Researcher: The target is an ATP/GTP-binding protein from Streptomyces.

Target sequence: MRKAQPCTVERVGQPAAKSALAQGRRAGVGKALFLTWCGGNVGADKVGNAFVAPDAPAEEVVDPAEVAQEAVDKMLLAPPRIEMSPKPGGKGLIGMPVWLAVDKSSKTRFGPTTASASAGDVTVTATARVTRVDWNLGDGGSRSCTPGQMKPYKKSYGMAMSECGYRYRSLPPNAVDGRGTYTVSATSHWDVEWQVEGSQESGELDQTRSSQVDVSIGEARALH

Starting minibinder sequence: MRLRDRAIELMRELAGDNPYETEVRPTYVTFFVHTDDPKELLRVVYPAMEEFAEEFDLLDRAVVKLAQQQGKPGDILAVRIRDKDGSGRLLQ

Here is the predicted structure of the unmutated complex.
């Protein structure tokens, strides 16, 4: 696990009362606004992410989003397992339907999966799930598909197109004797939702994981 | 009235005389308020937007962006509101 850039916490002050616009919420009752400052790499403006926590000196405050990332790290989220047709290592043809899909049964490759982490008195529980997969088809083509659009191929489907489908129109540049390979990549996008235990403080994180396979694509007449 | 329109109306009132821009997408709305004092504006805006989001089961997130010098033109308070489930159904 790579160490994140140093972040600092700044106390901004108590939330202001807004009797004219917001009803019933008492600003400043035992809580304060904080900013977490994490610098960019080069030339970036300073960006501070706001959160609310029990009032305390900034050096004693734990940013729950950082604890949430620790929870995500414990999930050991893994790259998607590609289950496309033609299968990796199998043979396909120009113009034939390609079915793009991933294995949905794995909690670490597709989710949902849950983990918790603690720092100081702050405990965060996070739940992660794949909500979309972005595909790079190796020929410059791409697709973005939801879980419901990605179905594993069955022989009974014959020549039907998937809702998450593709057709190659050219041989790969590396083709020899009418057959070559494209590298297909799948990038799973994980939505992570987290909540602080014993609090209504919550938030989101995004994660991605990628995997690649080669698919063999040729012309029908290459087999003379 | 759509909740996104109510959120925009609330943010317009909270921005006061500060210039602002909105980014409207199917699943979220983001407000960018240009201000000389984004931290003080945050103290005002955050509790109002948090209460709005909590009332309507939305998520809110706030960010302060400081240009190269704090309290100078170009500083931004950004607030984003979205559905908890990512659908955009409540905001549409």
């Amino acid at each position: 696990m790579r160490k994140a850039q140093p972040c600092t916490v700044e106390r901004v002050g108590q939330p202001a009362a807004k009797s004219a616009l917001a009803q019933g919420r008492r600003a400043g009752v035992g809580k304060a606004l904080f900013l977490t400052w994490c610098g960019g790499n080069v030339g970036a403006d300073k960006v501070g992410n706001a959160f609310v926590a029990p009032d305390a000196p900034a050096e004693e405050v734990v940013d729950p989003a950082e604890v949430a990332q620790e929870a995500v790290d414990k999930m050991l989220l893994a790259p998607p397992r590609i289950e496309m047709s033609p299968k990796p290592g199998g043979k396909g043809l120009i113009g034939m339907p390609v079915w793009l899909a991933v294995d949905k049964s794995s909690k670490t490759r597709f989710g949902p999966t849950t983990a918790s982490a603690s720092a100081g008195d702050v405990t965060v529980t996070a739940t992660a799930r794949v909500t979309r997969v972005d595909w790079n088809l190796g020929d410059g083509g791409s697709r973005s598909c939801t879980p419901g659009q990605m179905k594993p191929y069955k022989k009974s489907y014959g020549m039907a197109m998937s809702e998450c489908g593709y057709r190659y129109r050219s041989l790969p540049p590396n083709a020899v004797d009418g057959r070559g390979t494209y590298t297909v990549s799948a990038t799973s996008h994980w939505d992570v939702e987290w909540q602080v235990e014993g609090s209504q403080e919550s938030g989101e994180l995004d994660q991605t994981r990628s995997s690649q396979v080669d698919v063999s694509i040729g012309e029908a007449r290459a087999l003379h | 009235m759509r909740l996104r329109d109510r959120a925009i109306e609330l943010m317009r009132e909270l921005a006061g005389d500060n210039p602002y821009e909105t980014e409207v997408r199917p699943t979220y709305v983001t407000f960018f308020v240009h201000t000389d004092d984004p931290k003080e504006l945050l103290r005002v805006v955050y509790p109002a937007m948090e209460e709005f989001a909590e009332e309507f089961d939305l998520l809110d997130r706030a960010v302060v962006k400081l240009a190269q010098q704090q309290g100078k033109p170009g500083d931004i308070l950004a607030v984003r509101i979205r559905d908890k489930d990512g659908s955009g159904r409540l905001l549409q």

Modeller: All structures and binding effects discussed here are computed, not measured.

Researcher: True or false: alanine in place of Glu13 and isoleucine in place of Glu51 would boost the binder's affinity.

Modeller: False; predicted affinity falls sharply. Binder Glu13 has no stable contact, while Glu51, on the second helix, rests against target Ala22. The variant cannot be placed reliably on the target, so the cause is unclear. The starting sequence remains the best design so far.

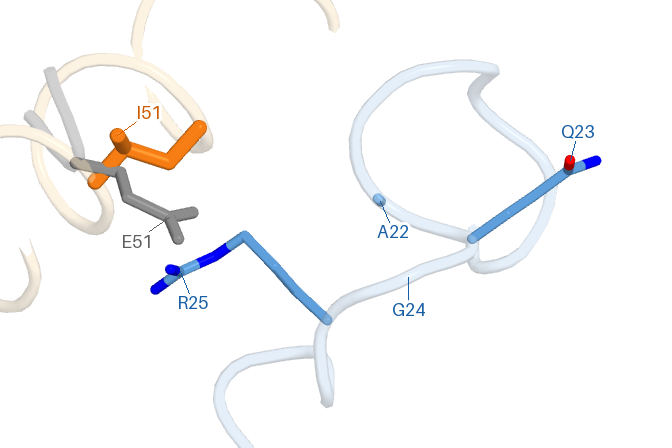
Isoleucine in place of Glu51 near target Ala22 and Arg25, with the old side chain gray, the new one orange and target residues blue. Dashes in these pictures mark polar contacts in a single prediction; only those that persist from model to model count as bonds in the text.

Researcher: Is a variant with asparagine in place of Val44, aspartate in place of Glu54 and leucine in place of Arg61 worth synthesizing for tighter binding?

Modeller: No, it is predicted to bind far worse, with no dependable pose. Binder Val44 lies against target Lys18, binder Arg61 meets target Glu204, and binder Glu54 is peripheral. Removing a positive charge beside that target glutamate may hurt, but the trial does not isolate it.

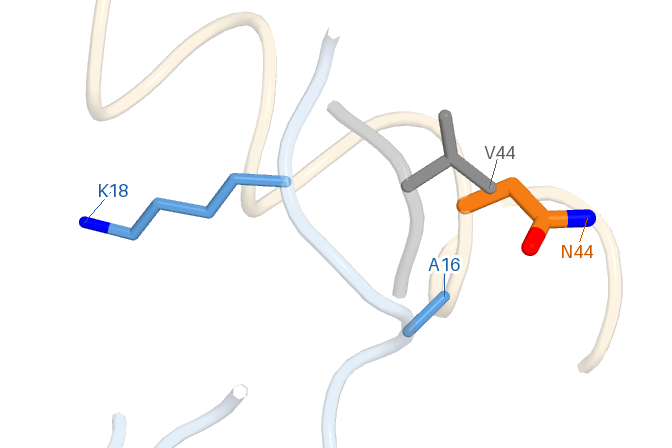
Asparagine in place of Val44, with target Ala16 and Lys18.

Researcher: What is the impact on binding strength of aspartate in place of Leu59 and tyrosine in place of Arg82?

Modeller: Computed binding strength drops greatly. Both original residues reach target Glu204 from the binder's strands, and Arg82 forms a salt bridge with it. Neither replacement keeps a steady contact. Removing a positive charge and adding a negative one probably suits this acidic patch poorly.

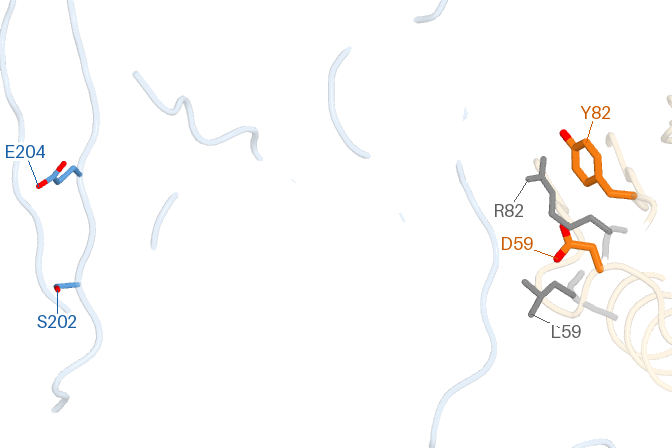
Tyrosine in place of Arg82 and aspartate in place of Leu59, with target Ser202 and Glu204.

Researcher: Do isoleucine in place of Pro47 and aspartate in place of Glu50 make the binder stickier?

Modeller: No, it is predicted to be much less sticky. On the binder's second helix, Pro47 nestles against target Pro15, and Glu50 sits near the similarly charged target Glu201. Isoleucine might spoil the fit between the prolines, but there is no trustworthy pose to confirm that.

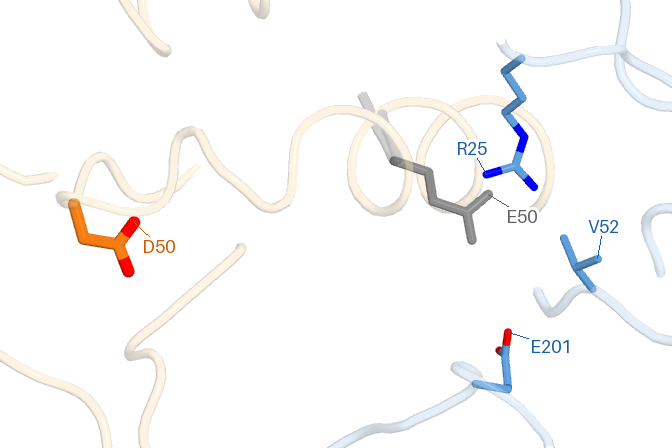
Aspartate in place of Glu50, overlaid on the earlier pose, with target Arg25, Val52 and Glu201.

Researcher: Is it a gain or a loss to have lysine in place of Leu42, tyrosine in place of Arg43 and tyrosine in place of Leu66?

Modeller: A large predicted loss, leaving the binder's position uncertain. Originally, binder Leu42 touches target Leu35 and Ala50, binder Arg43 lies along target Val12 and Leu33, and binder Leu66 meets target Trp37. This nonpolar surface may accommodate a new charge or bulkier rings badly.

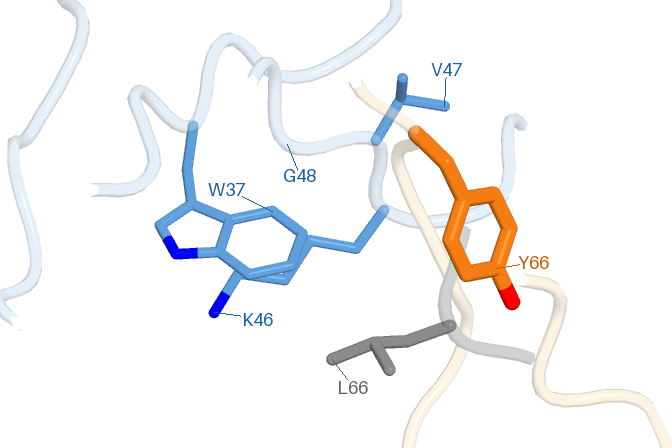
Tyrosine in place of Leu66, overlaid on the earlier pose, with target Trp37 and Lys46.

Researcher: True or false: leucine in place of Arg43 and arginine in place of Lys84 would raise affinity.

Modeller: False; modelled affinity goes far down, and no reliable complex emerges. Besides its nonpolar contacts, binder Arg43 hydrogen-bonds to the backbone of target Gln14, which a leucine side chain cannot do. That is a plausible cause, since binder Lys84, in a loop, only grazes target Glu193.

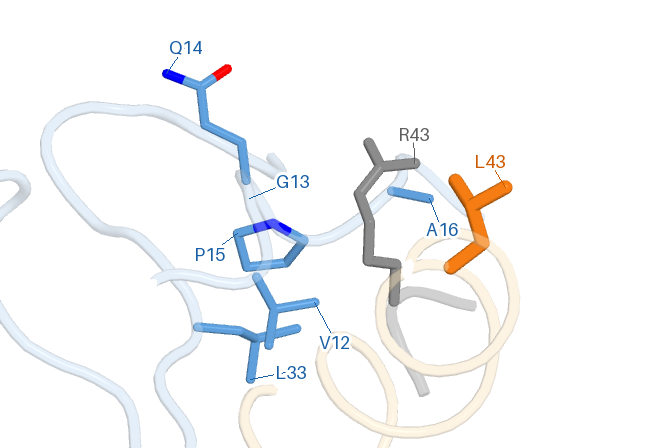
Leucine in place of Arg43, overlaid on the earlier pose, with target Val12, Gln14, Ala16 and Leu33.

Researcher: For tighter binding, should I make the variant with isoleucine in place of Arg43, isoleucine in place of Arg61 and glutamine in place of Val63?

Modeller: No, expect far weaker binding. The binder gives up the arginines that meet target Gln14 and Glu204, while its Val63 only skims target Val47 to Asn49. Isoleucine lacks arginine's reach and charge, which may matter, though the new contacts cannot be predicted with confidence.

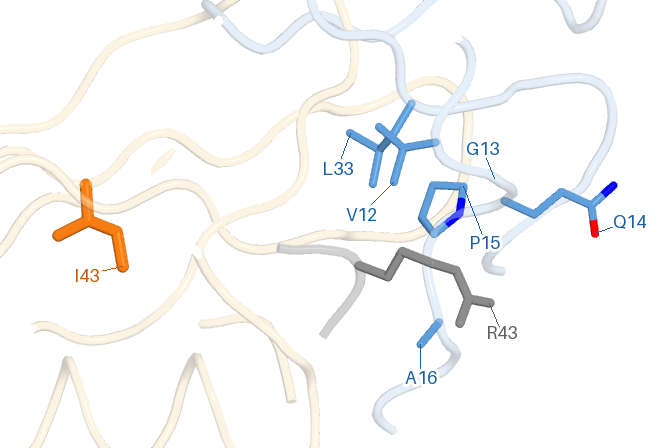
Isoleucine in place of Arg43, overlaid on the earlier pose, with target Val12, Gln14 and Leu33.

Researcher: How does binding strength respond to tyrosine in place of Val44 and asparagine in place of Val64?

Modeller: It decreases steeply in the prediction, with no convincing pose. Val64, on the binder's third strand, sits against target Leu35 and Trp37, where a polar amide is probably a poor match. Tyrosine could also crowd target Lys18.

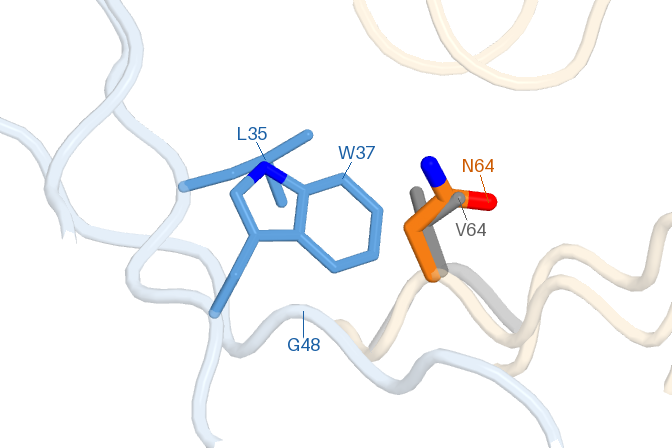
Asparagine in place of Val64, overlaid on the earlier pose, with target Leu35, Trp37 and Gly48.

Researcher: Is the binder stickier with asparagine in place of each of Glu51, Val64 and Asp83?

Modeller: No, it is modelled as far less sticky, and its placement is unresolved. Binder Glu51 originally touches target Ala22, and binder Asp83 hardly reaches target Glu204. Both trials containing Asn64 fare badly, suggesting that this position needs a nonpolar side chain, although neither tests it alone.

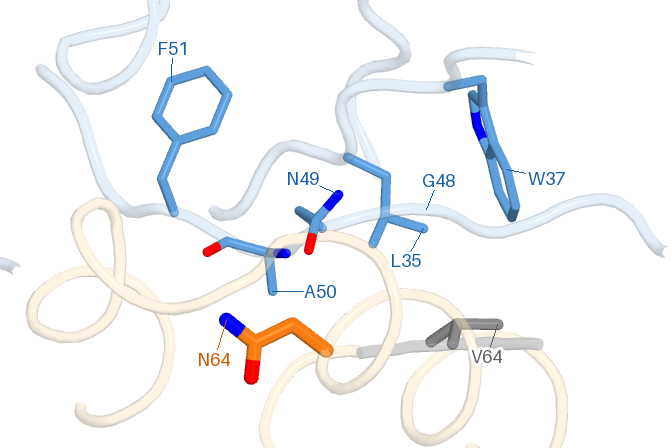
Asparagine in place of Val64, overlaid on the earlier pose, with target Leu35, Trp37 and Gly48 to Phe51.

Researcher: Gain or loss: proline in place of Glu54 and tyrosine in place of Ala62?

Modeller: A predicted loss, though less severe than the earlier ones. The backbone hydrogen bond from binder Ala62 to target Ala50 disappears, and neither new residue holds a contact. The binder shifts, so its Val64 bonds to that alanine's backbone and leaves target Leu35 and Trp37. Either proline in the helix or a bulky ring on the strand could drive the movement. The starting design is still the best design so far.

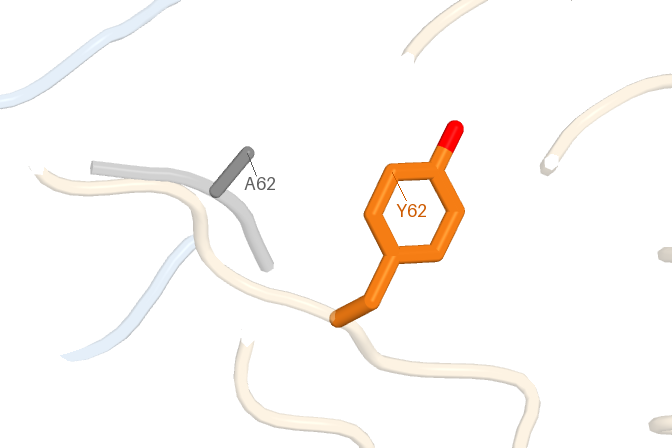
Tyrosine in place of Ala62, with the old binder overlaid on the new pose and no target residue near enough to draw.

Researcher: True or false: aspartate in place of Glu50 and arginine in place of Lys84 would increase affinity.

Modeller: True, predicted affinity goes up, and both substitutions carry forward in the best design so far. Binder Arg84 forms a salt bridge with target Glu193, which lysine only brushes, and hydrogen-bonds to target Ser202. The shorter Asp50 no longer sits close to target Glu201, possibly easing repulsion. Binder Tyr46, Pro47 and Leu59 also gain contacts with target Phe51, Leu33 and Glu193, respectively.

Each substitution also appears in an earlier losing trial, which casts suspicion on its partner there, Ile47 or Leu43. Which one brings this gain is unknown.

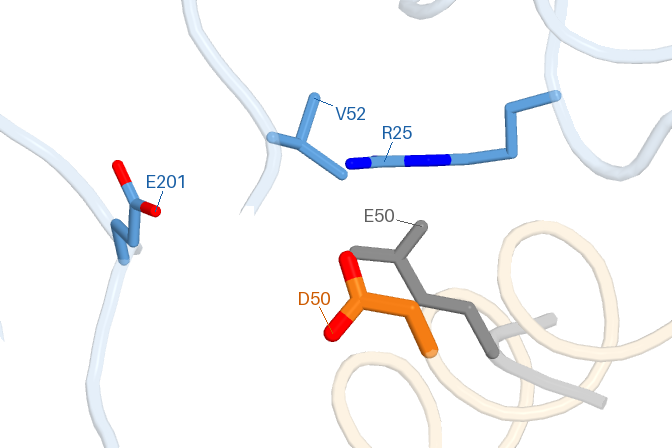
Aspartate in place of Glu50, with target Arg25, Val52 and Glu201.

Researcher: On that design, are leucine in place of Arg43, methionine in place of Leu59 and methionine in place of Asp60 worth synthesizing?

Modeller: No, predicted binding is far worse, with no credible docked arrangement. Binder Leu59 normally contacts target Glu193 and Gly203, while binder Asp60 has no lasting partner. Losing the arginine's hydrogen bond to target Gln14 is again a suspect, though other substitutions accompany it.

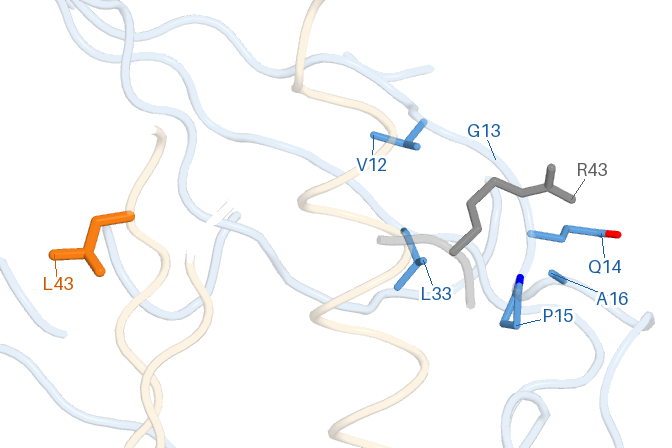
Leucine in place of Arg43, overlaid on the earlier pose, with target Val12 to Ala16 and Leu33.

Researcher: Identify the effect of aspartate in place of Leu14, proline in place of Val44 and glutamate in place of Leu59.

Modeller: Computed binding strength falls a long way, and the binder shifts. Its Asp14 loses leucine's contact with target Leu21, and its Glu59 loses target Glu193 and Gly203. Binder Pro44 sits more snugly against target Ala16, but binder Lys39, Arg61 and Gln68 each lose packing. Charge beside a leucine, repulsion between acids and proline within a helix could all contribute.

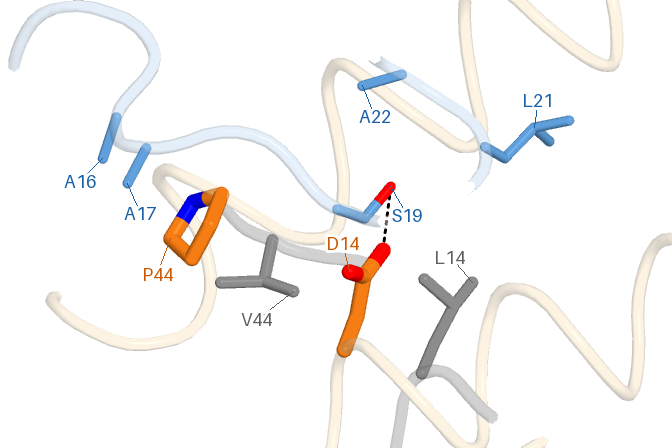
Proline in place of Val44 and aspartate in place of Leu14, with target Ala16, Leu21 and Ala22.

Researcher: Do valine in place of Leu42, methionine in place of Asp60 and proline in place of Gln68 make it stickier?

Modeller: Yes, it is predicted to be stickier, and all three join the best design so far. The contacts do not readily explain why. Binder Val42 makes lighter contact than leucine, and binder Met60 just reaches target Gly203. Binder Pro68 stays against target Gly43, Ala44 and Asp45, but loses target Lys46 and a backbone hydrogen bond to Asp45. Binder Leu59 gains target Glu204, while some packing on target Glu10 and Leu33 goes. Proline may stiffen the loop, or removing Asp60 may help near an acidic surface.

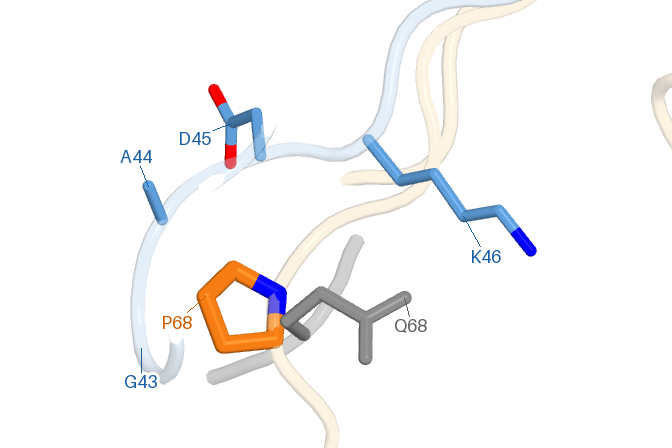
Proline in place of Gln68, with target Gly43, Ala44, Asp45 and Lys46.

Researcher: In your view, are methionine in place of Lys39 and aspartate in place of Tyr46 a gain or a loss?

Modeller: A large loss in the prediction, so neither is kept. Binder Met39 touches target Val12, Leu35 and Trp37 but forfeits lysine's salt bridge with target Glu10. Binder Tyr46 covers target Leu33, Ala50, Phe51 and Val52, whereas aspartate reaches only Leu33. The added packing, including some on target Leu21 and Arg25, apparently cannot offset the missing bridge and a charge on this nonpolar patch.

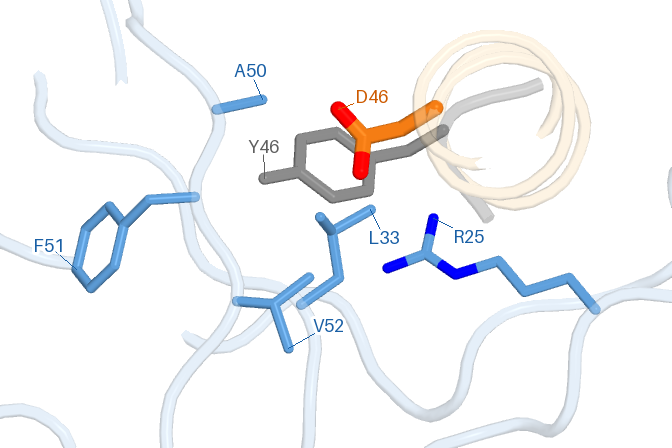
Aspartate in place of Tyr46, with target Leu33, Ala50, Phe51 and Val52.

Researcher: Which design is best overall?

Modeller: The one carrying Val42, Asp50, Met60, Pro68 and Arg84. It is predicted to bind far better than the start, with a confidently modelled interface.

Its sequence: MRLRDRAIELMRELAGDNPYETEVRPTYVTFFVHTDDPKELVRVVYPAMDEFAEEFDLLMRAVVKLAPQQGKPGDILAVRIRDRDGSGRLLQ

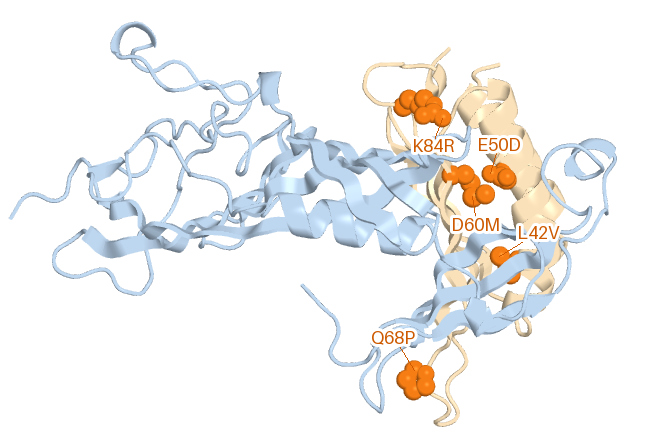
The whole final complex, with the target pale blue, the binder pale orange and side chains that differ from the start as orange spheres.

Researcher: What does this target want from a binder?

Modeller: The predictions favor a binder strand whose Ala62, Val64 and Leu66 pair with the backbone of target Ala50, Gly48 and Lys46. Position 62 seems best kept small, and 64 and 66 nonpolar against target Trp37. On the binder's second helix, they favor lysine at 39 for target Glu10, arginine at 43 for target Val12 and Gln14, an aromatic ring at 46 for the patch around target Phe51, and compact residues at 44 and 47.

They also favor positive charge facing the target's acidic Asp191, Glu193, Glu204 and Asp206, supplied by binder Arg61, Arg80, Arg82 and Arg84, with nonpolar Leu59 alongside. The binder's acids fit best opposite arginines: in the final model, its Asp50, Glu51 and Asp85 pair with target Arg26, Arg25 and Arg129.

The predictions disfavor replacing binder Arg43 or Arg82, acids at 46 or 59, a polar side chain at 64, and new prolines in the second helix. Because every trial combines substitutions, each of these preferences is an inference.